The target was a DUF1952 domain-containing protein from Chloroflexota.

Target sequence: MFERIVRGIPLWLFREYIEQIGAEGKDDGWLHGEGWRARLTQIEDFEIGSLRVGQVRLEFEGEADSVAGAMAALEPKLMRGGG

Starting antibody Fv, numbered sequentially along each chain: VH: DVQLQESGPSLVKPSQTLSLTCSVTGDSKTKSSRSWIRKFPGNRLEYMGYVSLSRNPDYNPSLKSRISITRDTSKNQYYLDLNSVTTEDTATYYCANGISIYWGQGTLVTVSA VL: DIVLTQSPATLSVTPGNSVSLSCRASQSILIIVHWYQQKSHESPRLLIKFLNQLESGIPSRFSGSGSGTDFTLSINSVETEDFGMYFCQQLYQPPMTFGGGTKLEIK

Co-folded model of the target and the binder:
């Protein structure tokens, strides 16, 4: 299990990114790739003063090499320069 | 590359259901959301909604009671149904992939008695 | 819904000159803004994603800048092929709304 909190990326777009690296949604609430699965959860916004930014919890499960590969493919997209 | 092609009637009568098909080629291995966008006379674009691979739709609230977006993965197609149309629904309808990264060529649908 | 206001509605320019097109959001959309070009009888073409990331195949004379609520598409040394409509889009909060467009035309 690997967990990461990501700010400033809407849940729908985050799901798009996970699908782009090879996942499919299933009825279990997870996005399934080859040797791995991911779950996205909208959580409480990050707030400081009047600033409010959405947060999404990313959970990865699966084989260590498969999860590492998925994370590497995802990282450029999370930096908004990916591609 | 992905290629999208809209198809369906170019003329629909008021109160009928507007039904369009988007056929997708070149992305059988690319899994992404499928969306519909329309452009009204006067160059106003409206995002209508999408359906994800997990079949979760998200519709523009302005259309929520009238719109349905569905997909058939075996045919690599997805569909727009817009109920109870009026002349104000006359627009060019585009299907798009990755929300709005790749666009189809568009199809003009006129709603007229 | 997040409203995007584009200005000016029409911009006339002599080829070779540079222009800036404005897109203002009714609330912060961070940097989650795309820019599209649409020429007559064509589908919209993605130019720039996420504020300033030039899409593959788009000339480097196009650039994007801004943050929060104020965004600019810049075209250095406009070419005749650049005339047409330009739209901004926010993808921060559904529904993903578009601006009203700016028409770039020959002066």
């Amino acid at each position: 299990m690997f967990e990461r909190i990501v700010r400033g990326i809407p849940l729908w777009l985050f799901r798009e990114y996970i699908e782009q690296i090879g996942a499919e949604g299933k009825d279990d609430g997870w996005l399934h790739g080859e040797g791995w699965r991911a779950r996205l959860t909208q959580i409480e916004d990050f707030e400081i003063g009047s600033l409010r930014v959405g947060q999404v919890r990313l959970e990865f499960e699966g084989e260590a090499d498969s999860v590492a590969g998925a994370m590497a493919a995802l990282e450029p997209k999370l930096m908004r320069g990916g591609g | 590359d992905v290629q999208l092609q809209e198809s369906g009637p170019s003329l629909v009568k008021p109160s009928q259901t507007l039904s369009l098909t988007c056929s997708v080629t070149g992305d059988s291995k690319t899994k992404s959301s499928r969306s519909w966008i329309r452009k009204f006379p006067g160059n106003r674009l409206e995002y209508m909604g999408y359906v994800s691979l997990s079949r979760n739709p998200d519709y523009n609230p302005s259309l929520k009671s009238r719109i349905s977006i569905t997909r058939d993965t075996s045919k690599n197609q997805y569909y727009l149904d817009l109920n109870s149309v009026t002349t104000e629904d006359t627009a060019t309808y585009y299907c798009a992939n990755g929300i709005s990264i790749y666009w189809g060529q568009g199809t003009l649908v006129t709603v007229s008695a | 819904d997040i409203v995007l206001t584009q200005s000016p509605a029409t911009l006339s320019v002599t080829p070779g000159n540079s222009v800036s097109l404005s897109c203002r959001a009714s609330q912060s959309i961070l940097i989650i803004v795309h820019w599209y070009q649409q020429k007559s009888h064509e589908s919209p073409r993605l130019l720039i994603k996420f504020l300033n990331q030039l899409e593959s195949g788009i000339p480097s004379r196009f650039s994007g800048s801004g943050s929060g609520t104020d965004f600019t598409l810049s075209i250095n040394s406009v070419e005749t092929e650049d005339f047409g409509m330009y739209f901004c889009q926010q993808l921060y909060q559904p529904p993903m709304t578009f601006g009203g467009g700016t028409k770039l035309e020959i002066k």

All structures and binding outcomes described here came from computation, and none was measured.

The first mutant combined heavy T30S with light P94L. Heavy Thr30 had no stable contact with the target, while light Pro94 lay against target Trp12. Predicted binding was far stronger than for the starting antibody, and this mutant became the parent. Heavy Ser30 still made no lasting contact, light Leu94 packed on Trp12, and light Tyr92 gained contact with target Pro10. Leucine may fit the indole ring better than proline, although the two mutations were not separated.

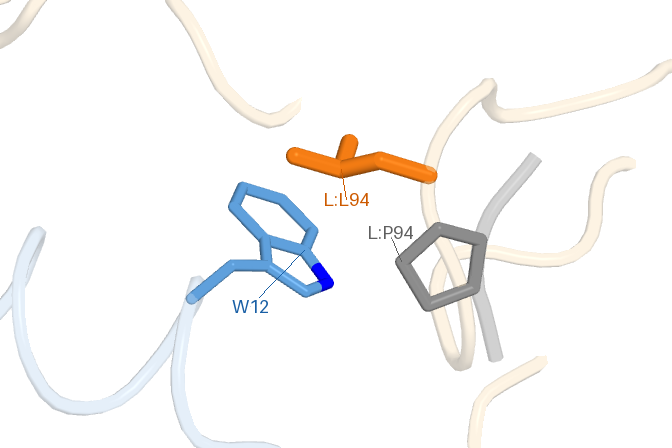
Light P94L beside target Trp12, with the old side chain in gray, the new one in orange and the target in blue. Throughout, dashed lines are the polar contacts of just the one model drawn; the discussion ignores those that don't recur across predictions.

Heavy L53K came next, with light I32V and F50V. In the parent, heavy Leu53 grazed target Glu19, light Ile32 packed on Pro10, and light Phe50 on Leu13. The mutant scored below the parent. Heavy Lys53 reached target Glu24, but light Val32 only brushed Gly8 and Leu13, and light Val50 rested on Arg80. The shorter light-chain residues probably left the target's hydrophobic surface less well covered.

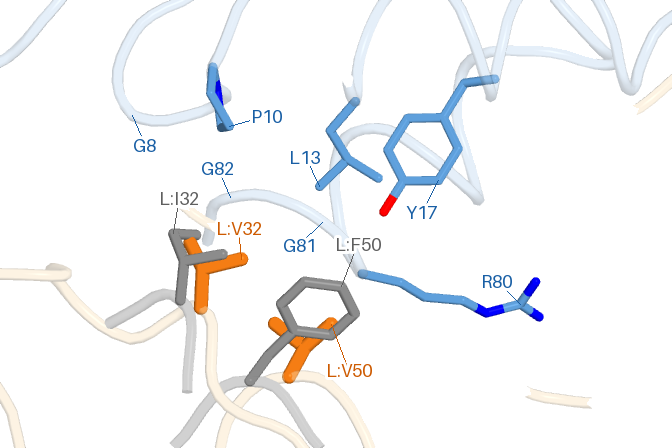
Light F50V and I32V near target Gly8, Pro10, Leu13 and Arg80.

Heavy K31P and I99M were paired with light L94K. Heavy Lys31 had no steady partner, whereas heavy Ile99 and light Leu94 both touched target Trp12. Together, the mutations were predicted to weaken binding. Heavy Pro31 stayed clear of the target, heavy Met99 packed on Trp12 and Leu13, and light Lys94 remained on Trp12. A charge beside that ring or a constrained heavy-chain loop could have been responsible.

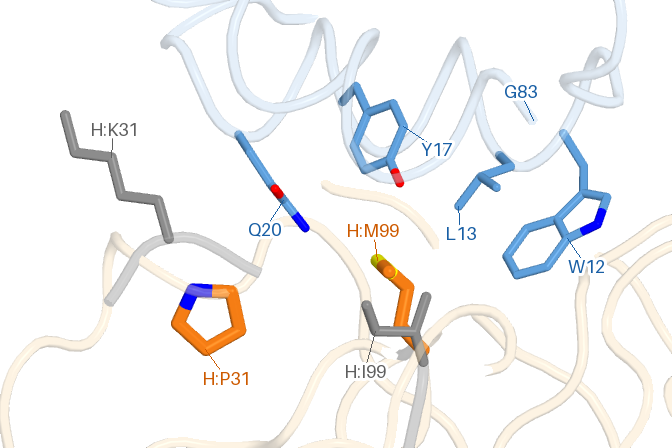
Heavy I99M and K31P, shown with target Trp12, Leu13, Tyr17 and Gln20.

Light F50I, on its own, replaced the ring that lay on target Leu13. It came out behind in the prediction. Light Ile50 only skimmed target Tyr17, Arg80 and Gly81, and new contacts elsewhere, including a salt bridge from heavy Arg55 to target Glu16, did not compensate. A branched aliphatic side chain apparently lacked the reach of phenylalanine.

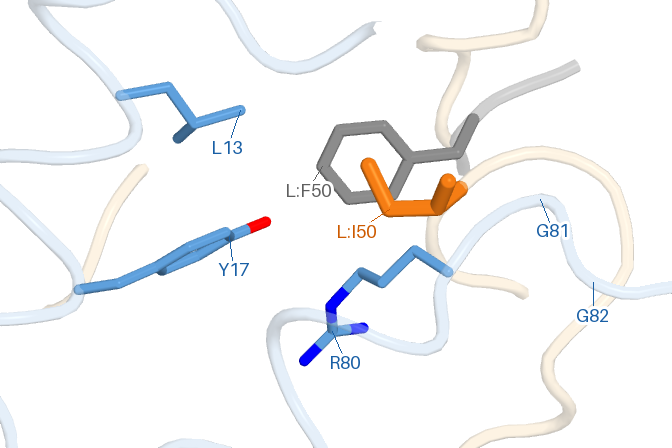
Light F50I among target Leu13, Tyr17, Arg80 and Gly81.

Heavy I99P and light L94I altered two residues that packed on target Trp12. The pair was predicted to be strongly deleterious. Both replacements still touched Trp12, and heavy Pro99 also met Glu16, but light Tyr92 lost target Pro10. Proline may have distorted CDR-H3, or isoleucine's branching near the backbone may have fitted the tryptophan poorly.

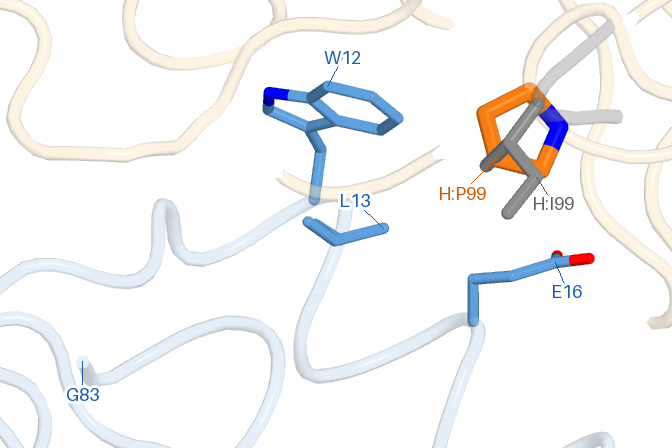
Heavy I99P with target Trp12, Leu13 and Glu16.

Heavy S52L enlarged a CDR-H2 serine that made only glancing contact with target Glu19. Predicted binding was weaker. Heavy Leu52 packed on Glu19, and heavy Ser54 gained a hydrogen bond to the backbone of target Gly25. The likely cost was placing a nonpolar group against a carboxylate that prefers water or hydrogen-bond donors.

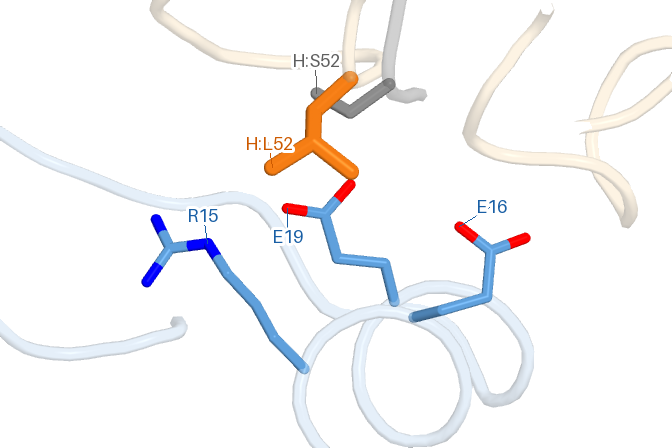
Heavy S52L near target Arg15, Glu16 and Glu19.

The next mutant carried light I32Y, L91F and Y92F. Ile32 and Tyr92 had packed on target Pro10, while Leu91 touched Trp12 and hydrogen-bonded to it through its own backbone. This mutant scored above the parent and replaced it. Light Tyr32 hydrogen-bonded to the backbone of target Gly8 and covered Gly8, Pro10 and Leu13. Light Phe91 kept its hold on Trp12 and added Leu13, which light Phe50 no longer touched. Light Phe92 stayed on Pro10 and made a backbone hydrogen bond to Trp12. Together, the rings seemed to fill this hydrophobic patch more completely.

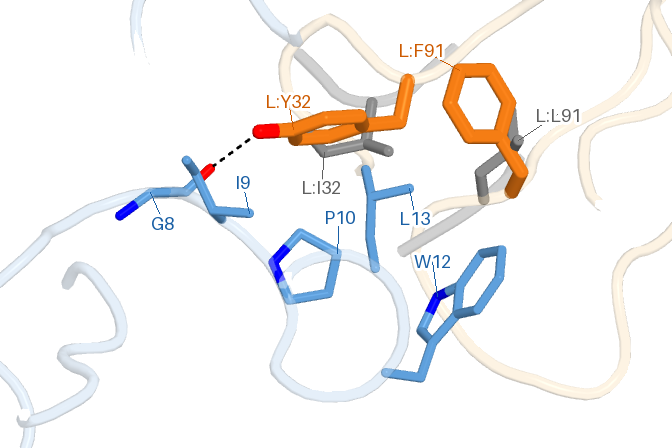
Light I32Y and L91F with target Gly8, Ile9, Pro10, Trp12 and Leu13.

Heavy S52R, S54L and I99Y followed. Ser52 sat at the edge of target Glu19, Ser54 hydrogen-bonded to Glu19 and the Gly25 backbone, and Ile99 touched Trp12. The combination was predicted to be neutral, so the parent was retained. The antibody shifted on the target: heavy Arg52 formed a salt bridge with Glu16, Tyr99 hydrogen-bonded to Glu16 and Gln20, and Leu54 packed on Glu24. These gains may have been cancelled by the loss of the hydrogen bonds from heavy Ser54 and Ser33, and by heavy Arg55 approaching the like-charged target Arg15.

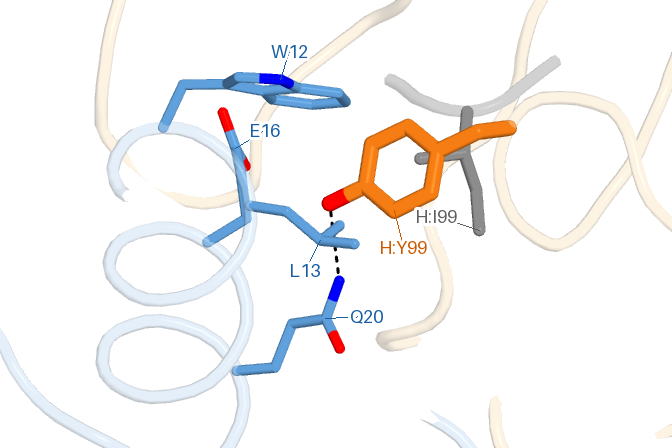
Heavy I99Y with target Trp12, Leu13, Glu16 and Gln20.

Light L30Y, F91L and F92L changed residues lying on target Gly8, on Trp12 and Leu13, and on Pro10, respectively. Binding was weaker in the prediction. Light Tyr30 hydrogen-bonded to the backbone of target Arg52, and both new leucines kept their backbone bonds to Trp12. However, light Leu91 fell short of Leu13, which light Phe50 took up again. This suggested that ring surface in CDR-L3 mattered, although Tyr30 could have shared the blame.

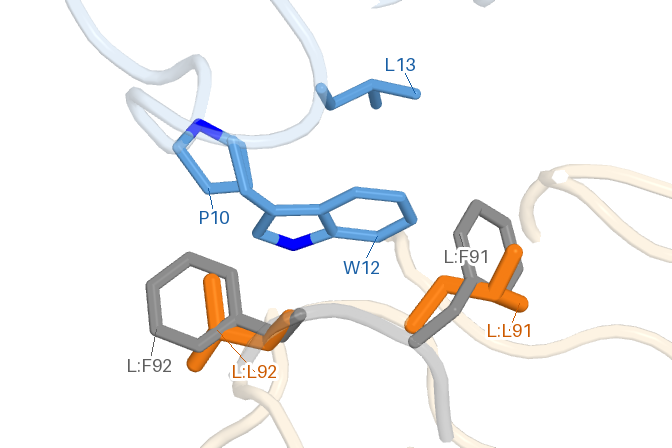
Light F91L and F92L beside target Pro10, Trp12 and Leu13.

Heavy K31I, Y50E and S54T were then combined. Lys31 brushed target Gln20, Tyr50 packed on Trp12, and Ser54 bonded to Glu19 and Gly25. The mutant fell behind the parent in the prediction. Heavy Ile31 had no stable contact, and Glu50 hardly reached Trp12. Heavy Thr54 kept the bond to Glu19 but not to Gly25, while heavy Leu53 and light Phe91 lost backbone hydrogen bonds. Trading a ring beside Trp12 for an acid, near an already acidic helix, was a plausible cause.

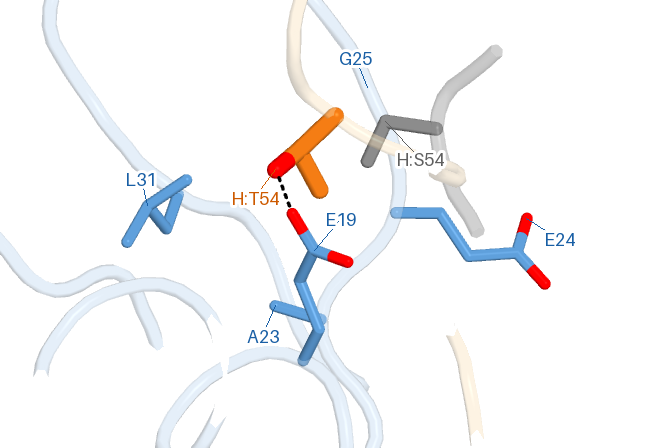
Heavy S54T with target Glu19, Glu24, Gly25 and Leu31.

Heavy S33G removed the side chain of a serine that hydrogen-bonded to target Glu16 through both hydroxyl and backbone. It was predicted to strengthen binding and was carried forward in the new parent. Heavy Gly33 kept the backbone bond, heavy Tyr50 now packed on and hydrogen-bonded to Glu16, and heavy Leu53 gained target Gln20. Removing the side chain probably let the helix settle closer, with tyrosine taking over the role of the serine hydroxyl.

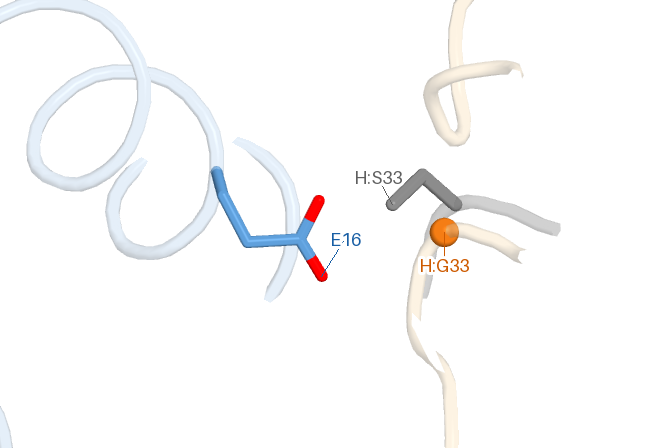
Heavy S33G next to target Glu16.

Heavy K31N was tried with light L51M. The lysine only grazed target Gln20, and the leucine had no lasting contact. Predicted binding was essentially unchanged, and the parent stayed. Heavy Asn31 hydrogen-bonded to the Gln20 backbone, light Met51 remained off the target, and light Tyr32 lost contact with target Ile9. A bond at the rim of the interface may have been worth little.

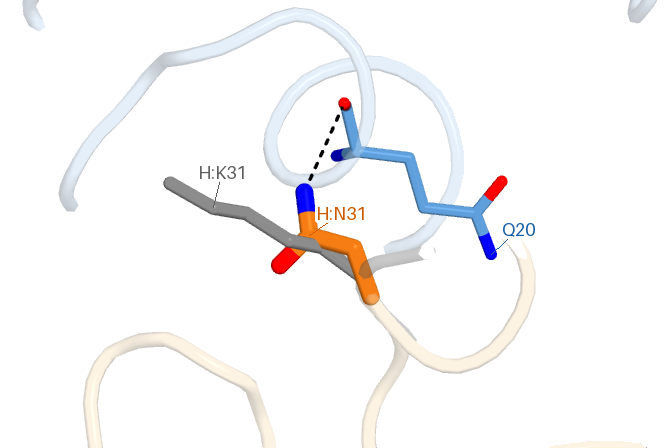
Heavy K31N beside target Gln20.

Light Y32F took the hydroxyl from the tyrosine that bonded to the backbone of target Gly8 and covered Gly8, Ile9, Pro10 and Leu13. The mutation was predicted to be deleterious. Light Phe32 kept that packing and added Gly81, but the hydrogen bond was gone, and light Met96 lost target Trp12. The hydroxyl therefore seemed to anchor the ring to the target loop.

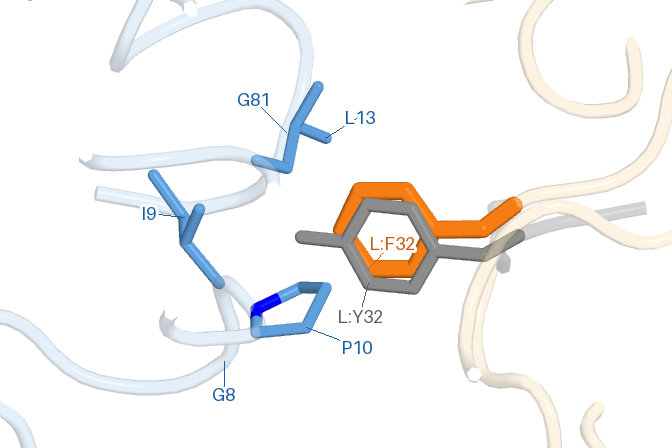
Light Y32F with target Gly8, Ile9, Pro10, Leu13 and Gly81.

Heavy K31N was then tested alone, again replacing the lysine at the fringe of target Gln20. It scored level with the parent and was not adopted. This time Asn31 merely brushed Gln20, suggesting that its earlier hydrogen bond was not a dependable feature.

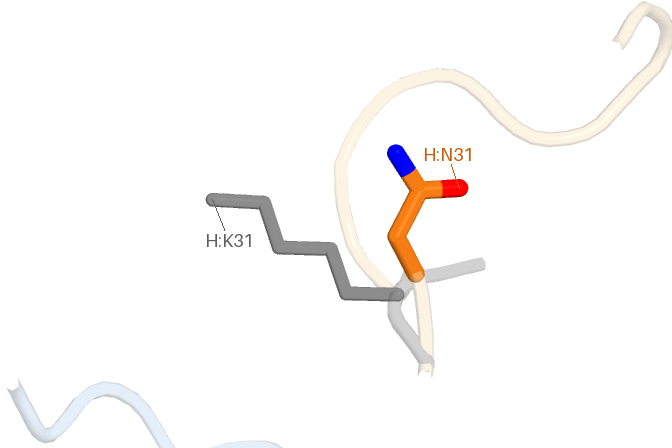
Heavy K31N, with no target residue near enough to be drawn.

Light Y32F returned alongside light M96L, changing the tyrosine bonded to target Gly8 and a methionine packed on Trp12. The pair was predicted to weaken binding. Light Leu96 still touched Trp12, but Phe32 lacked the bond to Gly8, and light Phe91 lost its backbone bond to Trp12. The missing hydroxyl could have been enough to explain the result, leaving the effect of M96L uncertain.

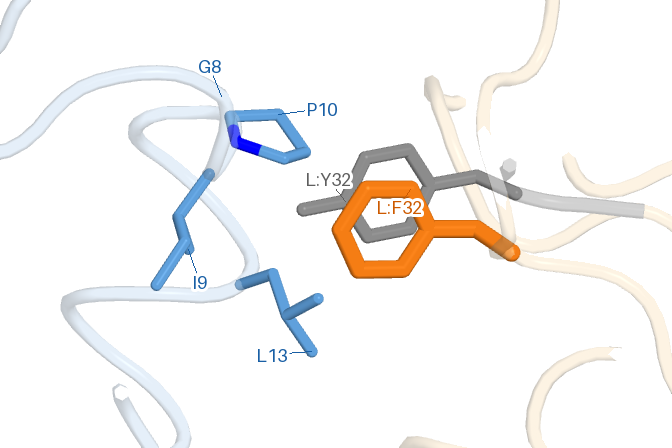
Light Y32F with target Gly8, Ile9, Pro10 and Leu13.

Light L94G stripped away a side chain that packed on target Trp12. This mutant scored far below the parent. Its placement on the target was too uncertain for contacts to be read. Glycine presumably left Trp12 partly uncovered and may also have loosened CDR-L3.

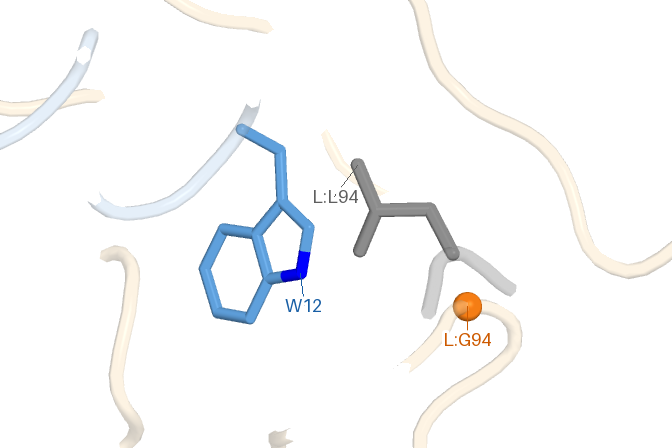
Light L94G near target Trp12.

Heavy K31R and S52L were joined by light L94N. Heavy Lys31 skimmed target Gln20, heavy Ser52 by now hydrogen-bonded to Glu19, and light Leu94 lay on Trp12. Predicted binding was much weaker. Heavy Arg31 bonded to the backbones of target Glu19 and Ala23, but heavy Leu52 pressed on Arg15, Glu16 and Glu19 without the serine's bond, and light Asn94 scarcely met Trp12. Heavy Tyr50 and Leu53 also lost packing. Nonpolar bulk among charges and a polar group beside tryptophan were both likely liabilities.

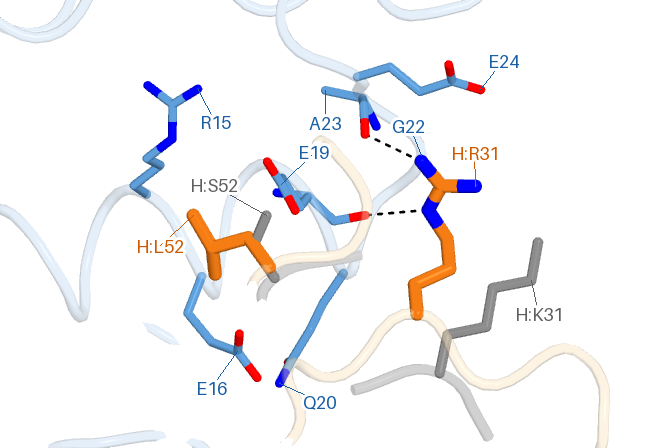
Heavy K31R and S52L with target Arg15, Glu16, Glu19, Gln20 and Ala23.

Heavy S52K and light N52W replaced a serine bonded to target Glu19 and an asparagine with no steady contact. The mutant came out far behind in the prediction. No reliable binding arrangement emerged, so contacts could not show which of the larger side chains was responsible.

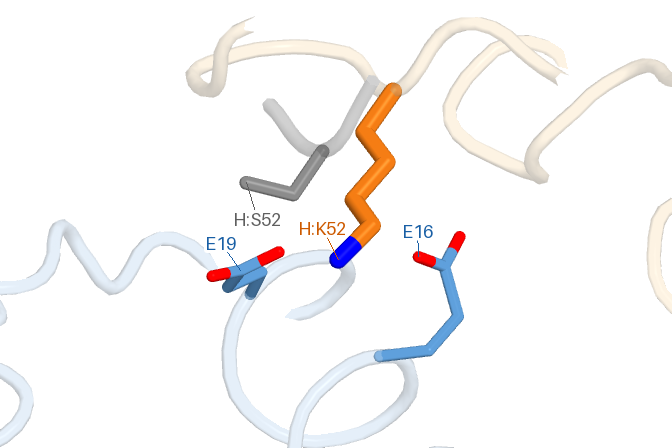
Heavy S52K near target Glu16 and Glu19.

The best design was the parent established by heavy S33G, which also carried heavy T30S and light I32Y, L91F, Y92F and P94L. It scored far above the starting antibody, with a confidently modelled interface.

Final sequence: VH: DVQLQESGPSLVKPSQTLSLTCSVTGDSKSKSGRSWIRKFPGNRLEYMGYVSLSRNPDYNPSLKSRISITRDTSKNQYYLDLNSVTTEDTATYYCANGISIYWGQGTLVTVSA VL: DIVLTQSPATLSVTPGNSVSLSCRASQSILIYVHWYQQKSHESPRLLIKFLNQLESGIPSRFSGSGSGTDFTLSINSVETEDFGMYFCQQFFQLPMTFGGGTKLEIK

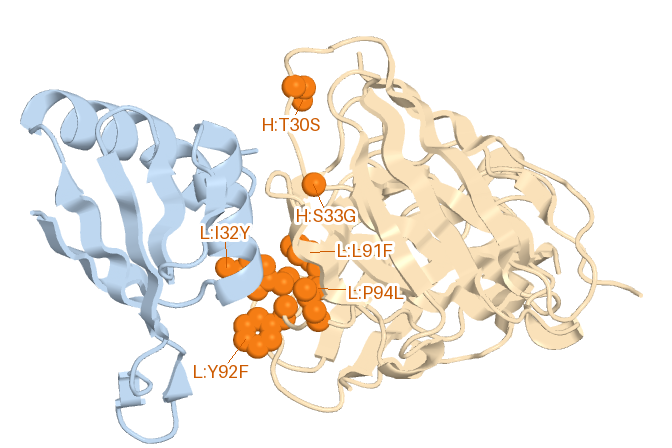
The final complex, with the target in pale blue, the antibody in pale orange and side chains that differ from the start as orange spheres.

Overall, the predictions favored a hydrophobic enclosure around target Trp12, formed by light Phe91, Leu94 and Met96 with heavy Tyr50 and Ile99. Leucine was the preferred residue at light 94, where glycine alone was very costly and mutants carrying lysine, asparagine or isoleucine also scored lower. Over target Gly8, Pro10 and Leu13, they favored aromatic rings at light 32, 91 and 92, especially a tyrosine at 32 able to bond to the Gly8 backbone. Phenylalanine also outscored smaller aliphatic residues at light 50.

Along the acidic face of the target helix, the predictions favored small residues and hydrogen-bond donors: glycine at heavy 33 and tyrosine at heavy 50 for Glu16, and serines at heavy 52 and 54, with the backbone of heavy Leu53, for Glu19. They argued against nonpolar bulk at heavy 52 and against shrinking or polarizing the side chains around Trp12. Extra salt bridges and hydrogen bonds at the rim brought no predicted gain in the mutants that made them.